# Mutating an antibody Fv against a GntR family transcriptional regulator

This site on a GntR family transcriptional regulator from Streptomycetaceae poses two chemical problems at once. Its strands expose aromatic and aliphatic side chains that a binder must cover, while the neighboring loops present charges and backbone groups that need polar partners once water is displaced. All structures and outcomes described here come from computation, and none has been measured.

Target sequence: MIDPTSEVPRWRQAHAILVDRIRAGTYPPGSRVPSVVALSEELGISTPTAQKALRQLREDGLTYTVPGFGSYVADRSQA

Starting Fv: VH: QVQLVQSGAEVKKPGASVKVSCKASGYTFTDYAMNWVRQATGQGLEWMGWMIPNNGATGYAQKFQGRVTMTRNTSISTAYMELSSLRSEDTAVYYCARNGHIRGGPSPALLDVWGQGTTVTVSS VL: QSVLTQPPSVSAAPGQKVTISCSGSSSNIGLLVVYWYQQLPGTAPKLLIYSNSYRASGIPDRFSGSKSGTSATLGITGLQTGDEADYYCGTLDISDGMYRVFGGGTKLTVL

Folding the sequences together gives this model.
């Protein structure tokens, strides 16, 4: 999971876990990814760290945010 | 037996308002967002907005911003859509439609259960 | 006009197959999953297909969905007269604040 002794920042480790879950189909296209709070609790990381990982997913184009509902996996792989 | 039952048909004059109700049964009302979609005679579906029953949050299509108000009464599991300053082009069947589960489910744009529709006629 | 473009009508004989296309853009179908709705005459729409290709509960496997690029397709095989309806594609569009958008609808006639 998260390795606190690694030189890789925790937010990058969290981001990599989420990318792997998307690629593996744990979060299929159009499905919801964890909220900041849910991710923070699951991985034992601060909410700013979880927020940064989730923001990076959006900047990668791997997820999109629906106001009032949450963030969801984009369906770009078929284009 | 998830069900959405809407109020009866309305006939209105231009400039009036209409308020359509949508009573939900067979599920936990506060777990699912409610959408409103209208359909003019012989035309396609037009999304109007969503409302989250838990806190009353809404998001309206730009076309209806300023004229539509979506509300609810959680104690009777009922959603409402009010459209003001009616015009003849607002003549349509108005549907309520349930979104997928707020905390989960397959997609925020999924409309899995629909009401029977409420015909609103606007004529002079 | 509709953000998503569908043919206005299609027809085929009982037992045959039809496809209904839905053309969108990079701000909707190209990024987001697609759903399909059936509207039988005089009734409310009913969900057929969600997340591009999954059938809603109770929908027979002769209904199928797919997506490629900025287009989606509904396939119906073994056509029955009870399939005569209007069919709508739907998705989100991110270009103007997360609109839910529908195609203009396709009227299926079974001859």
């Amino acid at each position: 999971m998260i390795d606190p002794t690694s030189e890789v920042p925790r937010w990058r480790q969290a981001h990599a876990i989420l990318v792997d879950r998307i690629r593996a189909g744990t979060y299929p296209p159009g499905s919801r990814v964890p909220s900041v709070v849910a991710l923070s609790e699951e991985l034992g990381i601060s909410t700013p760290t979880a927020q940064k990982a989730l923001r990076q997913l959006r900047e990668d184009g791997l997820t999109y945010t629906v106001p009032g509902f949450g963030s969801y996996v984009a369906d770009r792989s078929q284009a | 037996q998830v069900q959405l039952v809407q109020s009866g048909a309305e006939v209105k004059k231009p400039g009036a308002s209409v308020k359509v109700s949508c009573k939900a049964s067979g599920y936990t009302f506060t777990d699912y967002a409610m959408n409103w979609v209208r359909q003019a005679t012989g035309q396609g579906l037009e999304w109007m907005g969503w409302m989250i029953p838990n806190n009353g949050a809404t998001g309206y299509a730009q076309k209806f911003q300023g004229r539509v108000t979506m509300t609810r009464n959680t104690s009777i599991s009922t959603a409402y859509m009010e459209l003001s300053s009616l015009r003849s082009e607002d003549t349509a069947v108005y549907y309520c439609a349930r979104n997928g589960h707020i905390r989960g489910g397959p997609s925020p744009a999924l409309l899995d259960v629909w009401g029977q529709g409420t015909t609103v006629t606007v004529s002079s | 006009q509709s953000v998503l473009t569908q043919p206005p009508s299609v027809s085929a004989a009982p037992g045959q197959k039809v496809t209904i296309s839905c053309s969108g853009s990079s701000s909707n179908i190209g990024l987001l999953v697609v759903y399909w709705y059936q509207q039988l005459p005089g009734t409310a729409p009913k969900l057929l297909i969600y997340s591009n290709s999954y059938r809603a509960s109770g929908i027979p496997d002769r209904f199928s969905g797919s997506k490629s690029g900025t287009s989606a397709t509904l396939g119906i095989t073994g056509l029955q007269t009870g399939d005569e309806a209007d069919y709508y594609c739907g998705t989100l569009d991110i270009s103007d604040g997360m609109y839910r958008v529908f195609g203009g609808g396709t009227k299926l006639t079974v001859l």

Numbering is sequential along each chain and follows no antibody scheme. Binder residues are marked VH or VL, and all others belong to the target.

In the starting design, VH Ala33, VH Trp50, VH Asn99 and VH Pro108 surround Phe69, and VH Ile52 touches Gly68. VL Leu32 and VL Met98 lie against Tyr64. Asp75 forms hydrogen bonds with VL Asn52 and the backbone of VL Leu31, plus a salt bridge with VL Lys67. Each step mutates the best design so far, and only improvements are carried forward.

## Step 1: VL M98L

VL Met98, in CDR-L3, rests against Tyr64, Val66 and Pro67. Predicted affinity following M98L turns out lower. The variant cannot be placed reliably on the target, but the shorter, branched leucine plausibly fails to span all three residues.

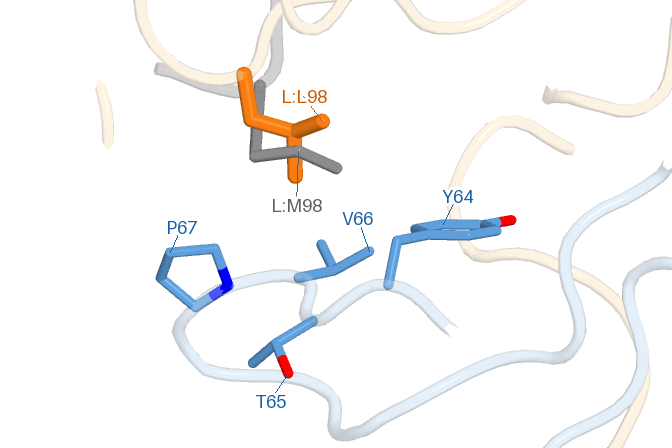
VL M98L, with the old side chain in gray, the new one in orange and target Tyr64, Thr65, Val66 and Pro67 in blue. Only one of the repeated predictions is pictured each time, with dashes for its possible hydrogen bonds; the text follows the consensus of the predictions, so the two can differ.

## Step 2: VL G30F and VL N52H

VL Gly30, in CDR-L1, grazes Asp75 and Arg76, while VL Asn52, in CDR-L2, hydrogen-bonds to Asp75. With G30F and N52H in place, the binder is predicted to underperform the starting design. Its placement is uncertain. Histidine may break the hydrogen bond, though the two effects cannot be separated.

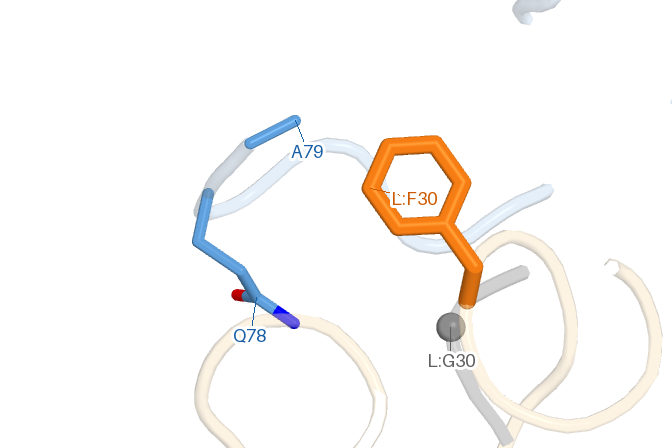
VL G30F beside target Gln78 and Ala79.

## Step 3: VL L92W

VL Leu92, in CDR-L3, just reaches Tyr64 and Val66. When introduced into this binder, L92W greatly impairs computed binding. No dependable complex emerges. The likely difficulty is size, since light contact need not mean room for an indole ring.

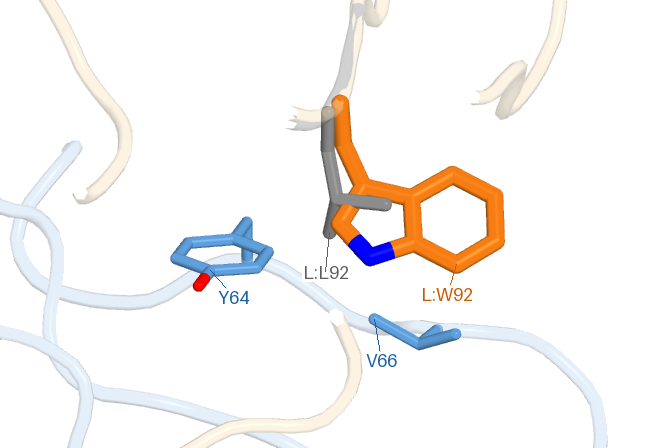
VL L92W beside target Tyr64 and Val66.

## Step 4: VL G30Y

VL Gly30, at the fringe of Asp75 and Arg76, now changes alone. Carrying G30Y, the binder is expected to bind about as well as the starting design, which is retained.

The tyrosine only brushes Asp75 and Ala79, probably burying little surface. VH Ile102 gains contact with target Gly30, while VL Lys67 loses its hydrogen bond to the Asp75 backbone. Tolerance of a ring here points toward VL N52H as the liability in step 2.

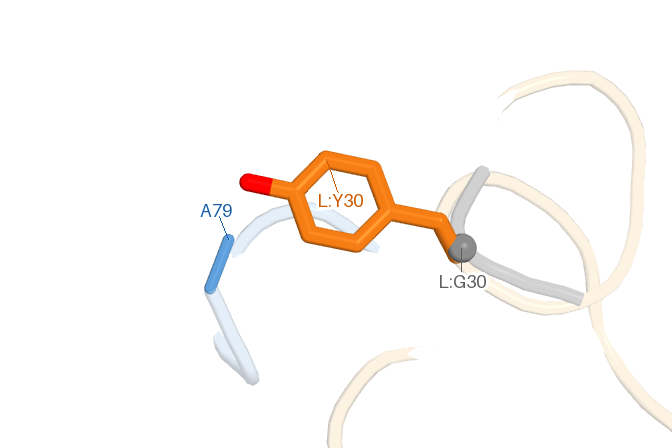
VL G30Y beside target Ala79.

## Step 5: VH W50T and VH P108F

VH Trp50, in CDR-H2, covers Pro67, Gly68 and Phe69. VH Pro108, in CDR-H3, sits among Val66, Phe69 and Tyr72. The modelled affinity conferred by W50T and P108F trails that of the starting design by a wide margin. The new contacts are unresolved, but threonine may leave a gap while phenylalanine crowds the strands.

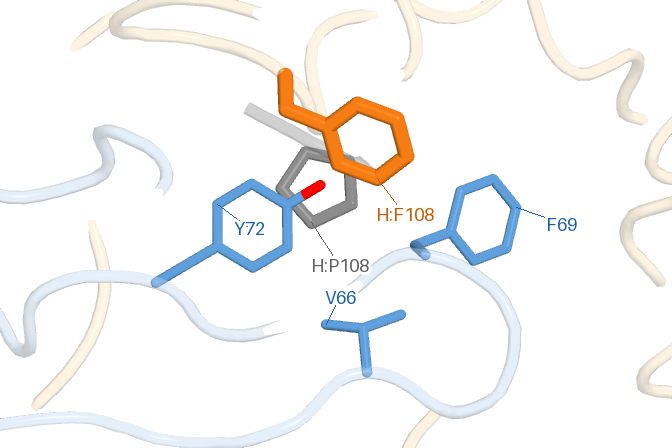
VH P108F among target Val66, Phe69 and Tyr72.

## Step 6: VH R103K and VH P108I

In CDR-H3, VH Arg103 makes glancing contact with Arg32, and VH Pro108 meets Val66, Phe69 and Tyr72. Adding R103K and P108I is predicted to make binding weaker. The bound arrangement is uncertain. Lysine preserves the charge, so replacing proline's ring is the likelier cause, although neither mutation is isolated.

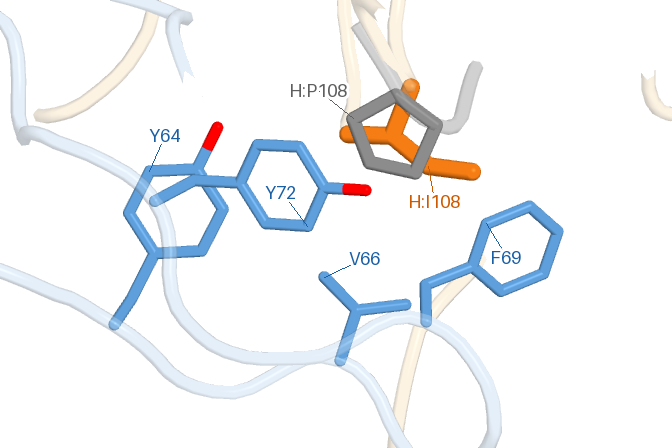
VH P108I among target Tyr64, Val66, Phe69 and Tyr72.

## Step 7: VH P108L

VH Pro108, nestled against the same three residues, is replaced alone. Computed affinity following P108L turns out much lower. There is no reliable complex to inspect, but hydrophobicity alone appears insufficient. Proline probably supplies both a compact fit and a backbone constraint that shapes CDR-H3.

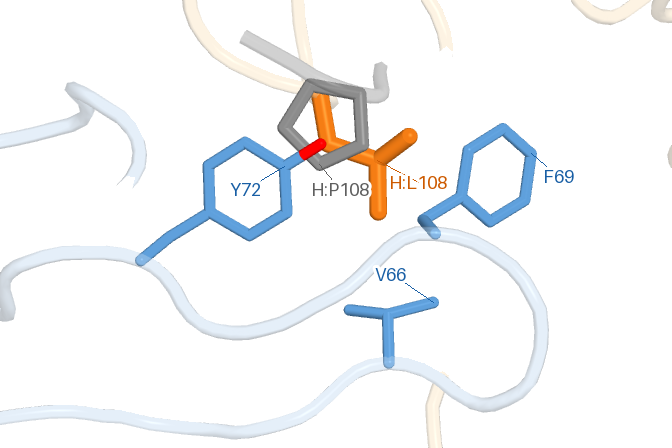
VH P108L among target Val66, Phe69 and Tyr72.

## Step 8: VH N99Y and VL M98F

VH Asn99, in CDR-H3, touches Phe69, and VL Met98 spans Tyr64, Val66 and Pro67. With N99Y and M98F in place, the binder is expected to fall far short of the starting design. Its position is poorly defined. Either rigid ring could overfill a space suited to a smaller or more pliable side chain.

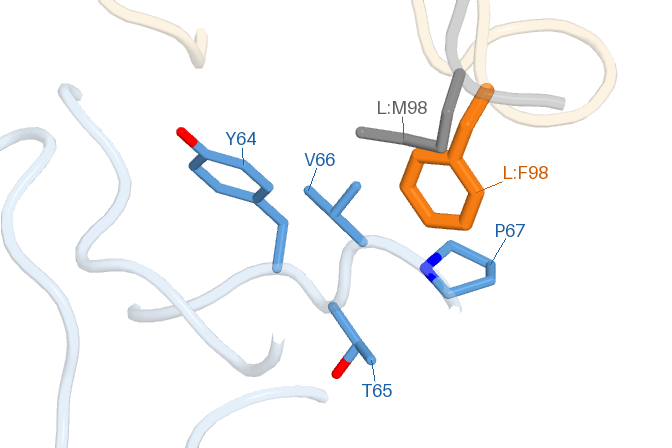
VL M98F beside target Tyr64, Thr65, Val66 and Pro67.

## Step 9: VH P108Y and VL V33I

VH Pro108 contacts Val66, Phe69 and Tyr72, while VL Val33, in CDR-L1, contacts target Pro29, Gly30 and Asp75. Introduced together, P108Y and V33I severely impair predicted binding. No trustworthy placement results. Given step 7, losing the proline could suffice, leaving the effect of V33I unknown.

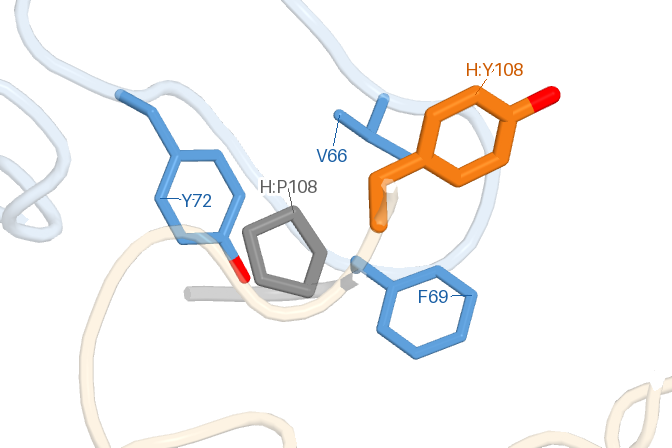
VH P108Y among target Val66, Phe69 and Tyr72.

## Step 10: VL L32M

VL Leu32, in CDR-L1, leans on Tyr64. Carrying L32M, the Fv is predicted to be a much stronger binder, and it becomes the best design so far. Methionine touches the same residue, so the contacts alone do not explain the gain. Its flexible chain and polarizable sulfur may fit the aromatic ring better than leucine's forked tip.

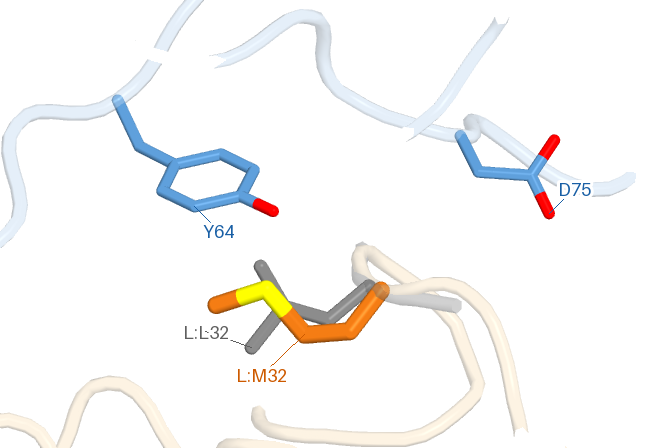
VL L32M beside target Tyr64 and Asp75.

## Step 11: VL M32I

VL Met32, now lying against Tyr64, becomes isoleucine. The computed affinity conferred by M32I falls far below that of the best design so far. Isoleucine still touches Tyr64, but VL Met98 no longer does, and framework VL Gly69 loses a backbone hydrogen bond to Ser77. Branching next to the backbone may push neighboring contacts out of alignment.

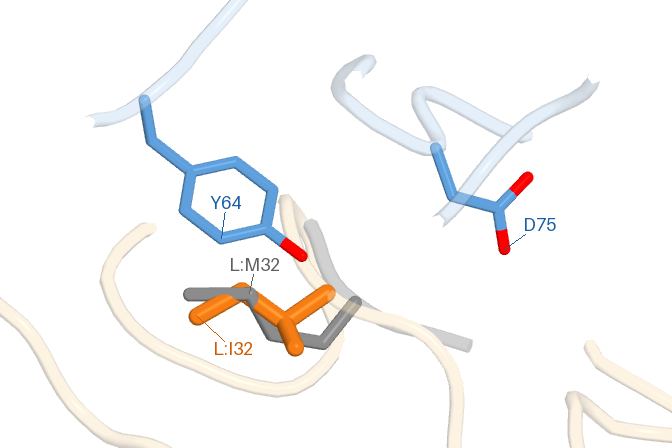
VL M32I beside target Tyr64 and Asp75.

## Step 12: VL L92D

VL Leu92 lies at the edge of Tyr64 and Val66. Adding L92D is expected to make binding much weaker. Aspartate only grazes Tyr64 and probably pays to shed water without gaining a polar partner. Together with step 3, this suggests a preference for a medium-sized nonpolar side chain.

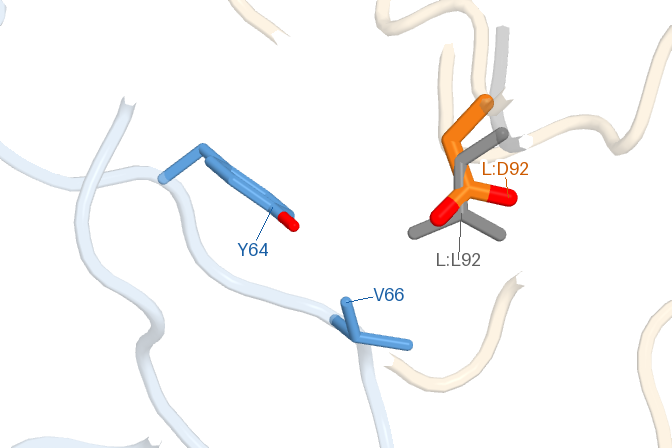
VL L92D beside target Tyr64 and Val66.

## Step 13: VL I29Y and VL M32L

In CDR-L1, VL Ile29 scarcely reaches Asp75, and VL Met32 contacts Tyr64. Modelled affinity following I29Y and M32L turns out much lower. The new contacts cannot be assigned with confidence. Restoring leucine reverses step 10 and could explain the loss, though tyrosine may also distort the loop.

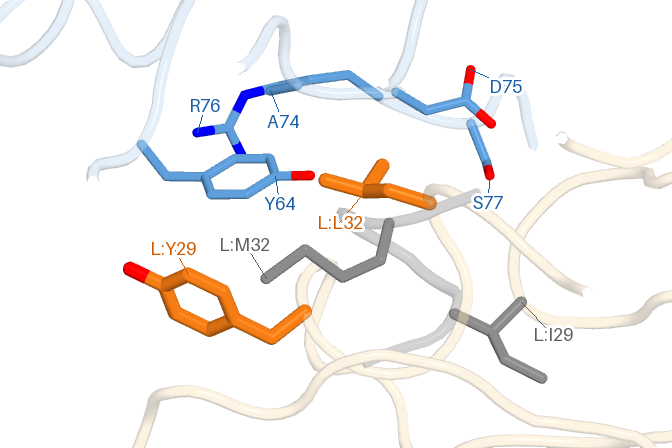
VL M32L and VL I29Y, laid onto the earlier design's pose, near target Tyr64, Asp75, Arg76 and Ser77.

## Step 14: VH S107F

VH Ser107, in CDR-H3, shares a backbone-to-backbone hydrogen bond with target Gly30. With S107F in place, the binder is predicted to underperform the best design so far. The bond disappears, leaving only faint contact with Gly30. Accommodating the large ring probably shifts the backbone.

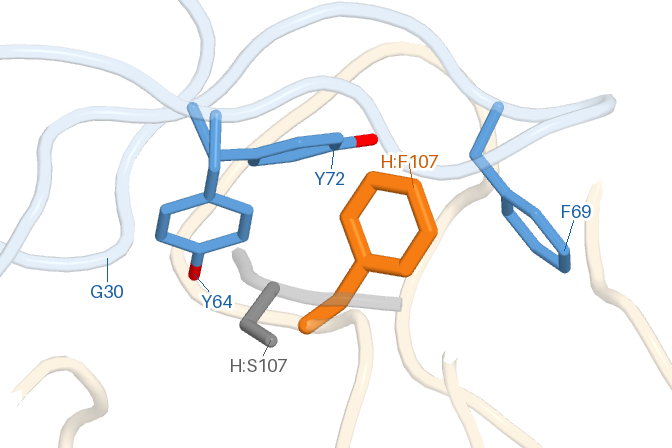
VH S107F near target Gly30, Tyr64, Phe69 and Tyr72.

## Step 15: VH G105S and VL M32D

VH Gly105, in CDR-H3, forms a main-chain hydrogen bond with Arg32, and VL Met32 rests on Tyr64. When introduced into this binder, G105S and M32D improve computed binding, and both are carried forward.

The serine lies against Arg32 in place of the hydrogen bond, while the aspartate hydrogen-bonds to Tyr64. VH Arg103 gains contact with Pro28, VH Pro106 makes a backbone hydrogen bond to Tyr72, and VL Leu92 closes on Tyr64. VL Met98 releases Tyr64 and Val66. The gain may reflect a reseated CDR-H3, the polar bond to Tyr64, or both.

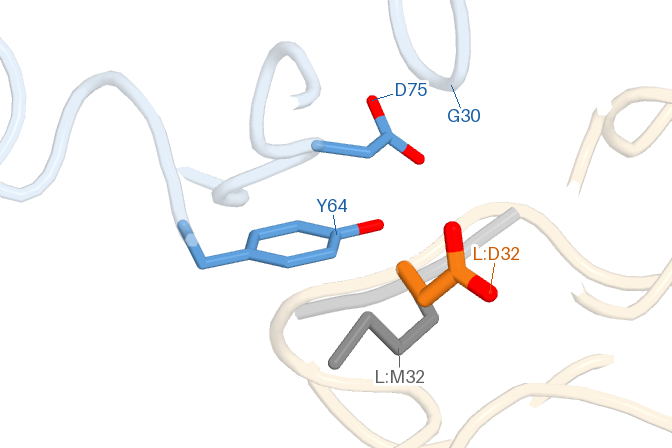
VL M32D near target Gly30, Tyr64 and Asp75.

## Step 16: VL N52S and VL I94F

VL Asn52 hydrogen-bonds to Asp75, and VL Ile94, in CDR-L3, touches Tyr64. Carrying N52S and I94F, the Fv is expected to be a much weaker binder than the best design so far.

Serine loses the hydrogen bond, whereas phenylalanine keeps contact with Tyr64. VL Met98 trades Pro67 for Val66. Serine may be too short to engage Asp75, consistent with the preference for asparagine suggested by step 2, but the added ring could also contribute.

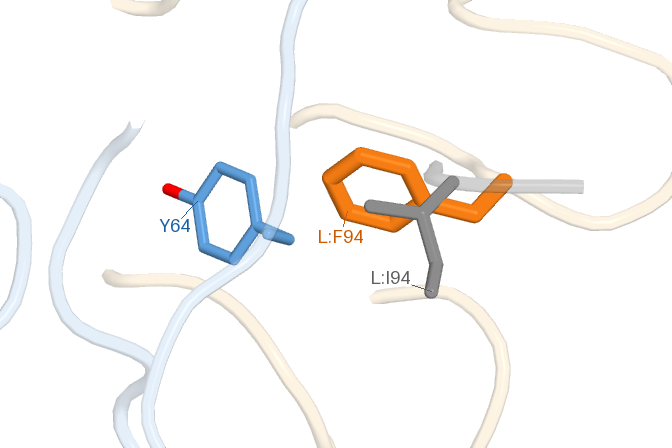
VL I94F beside target Tyr64.

## Step 17: VH N99M and VH I102P

In CDR-H3, VH Asn99 contacts Phe69 and VH Ile102 contacts Ser31. The predicted affinity conferred by N99M and I102P lags far behind that of the best design so far. The Fv docks differently, with methionine against Pro29 and Asp75 and proline making no consistent contact. Either a longer side chain beside Phe69 or a new backbone constraint might unsettle the original fit.

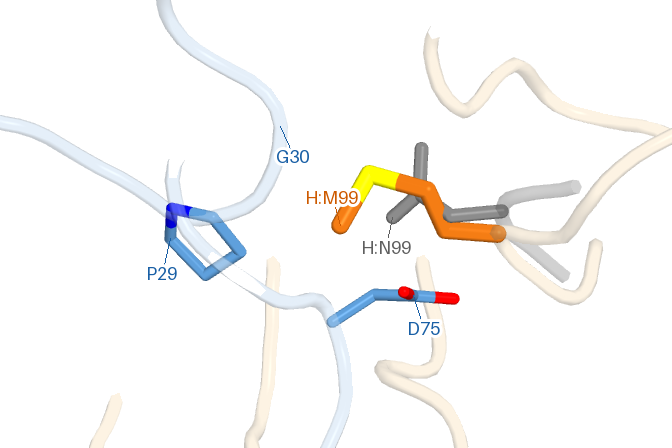
VH N99M near target Pro29, Gly30 and Asp75, with the old binder laid onto the new pose.

## Step 18: VH R103K and VL D32F

VH Arg103 rests on Pro28, and VL Asp32 hydrogen-bonds to Tyr64. Adding R103K and D32F is predicted to make binding tighter, and both are kept.

Lysine maintains the Pro28 contact, and phenylalanine settles against Tyr64. VL Met98 regains Tyr64 and Val66, and VL Gly30 gains a main-chain hydrogen bond with Ser77. Aromatic packing plausibly outweighs the lost polar bond, although neither mutation can be credited alone.

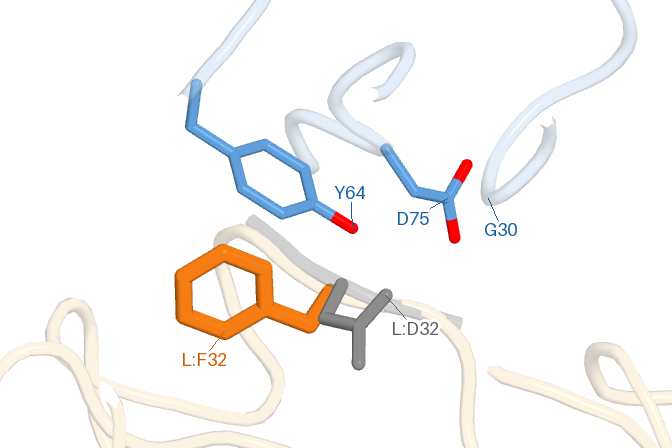
VL D32F near target Gly30, Tyr64 and Asp75.

## The design with VH R103K, VH G105S and VL L32F

The overall best design comes from step 18 and differs from the start by these three mutations. Its interface is modelled with confidence, and its predicted binding is far stronger than that of the starting Fv.

Final Fv: VH: QVQLVQSGAEVKKPGASVKVSCKASGYTFTDYAMNWVRQATGQGLEWMGWMIPNNGATGYAQKFQGRVTMTRNTSISTAYMELSSLRSEDTAVYYCARNGHIKGSPSPALLDVWGQGTTVTVSS VL: QSVLTQPPSVSAAPGQKVTISCSGSSSNIGLFVVYWYQQLPGTAPKLLIYSNSYRASGIPDRFSGSKSGTSATLGITGLQTGDEADYYCGTLDISDGMYRVFGGGTKLTVL

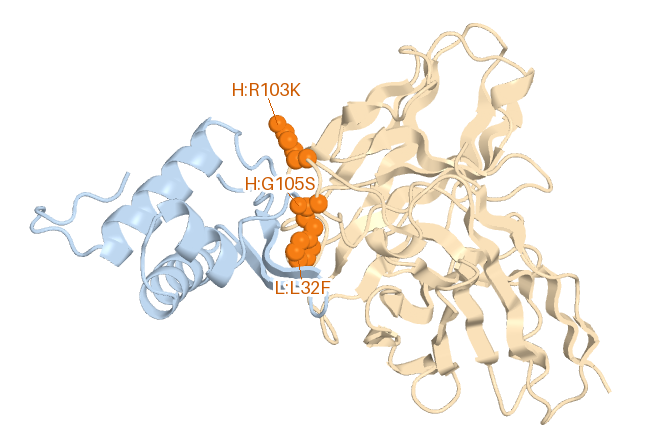
The whole complex, with the target in pale blue, the binder in pale orange and the side chains from VH R103K, VH G105S and VL L32F as orange spheres.

## What this target wants from a binder

Around Phe69, the predictions favor keeping VH Trp50, VH Asn99 and VH Pro108. The evidence is firmest for the compact proline, because the other two change only in paired mutations.

At Tyr64, they favor a flexible methionine or flat phenylalanine at VL position 32 over leucine or isoleucine. A hydrogen-bonding aspartate is also accommodated alongside VH G105S. Nearby, pliable VL Met98 and medium-sized, nonpolar VL Leu92 fare better than the replacements tried.

The target's loops take largely polar partners. VL Asn52, VL Lys67 and the VL Leu31 backbone hold Asp75, while the backbones of VL Gly30 and VL Gly69 engage Ser77. VH Lys103 and VH Ser105 add packing against Pro28 and Arg32.

The predictions disfavor bulk at VH positions 107 and 108, a large ring or negative charge at VL position 92, and, more tentatively, replacing the asparagine that bonds to Asp75.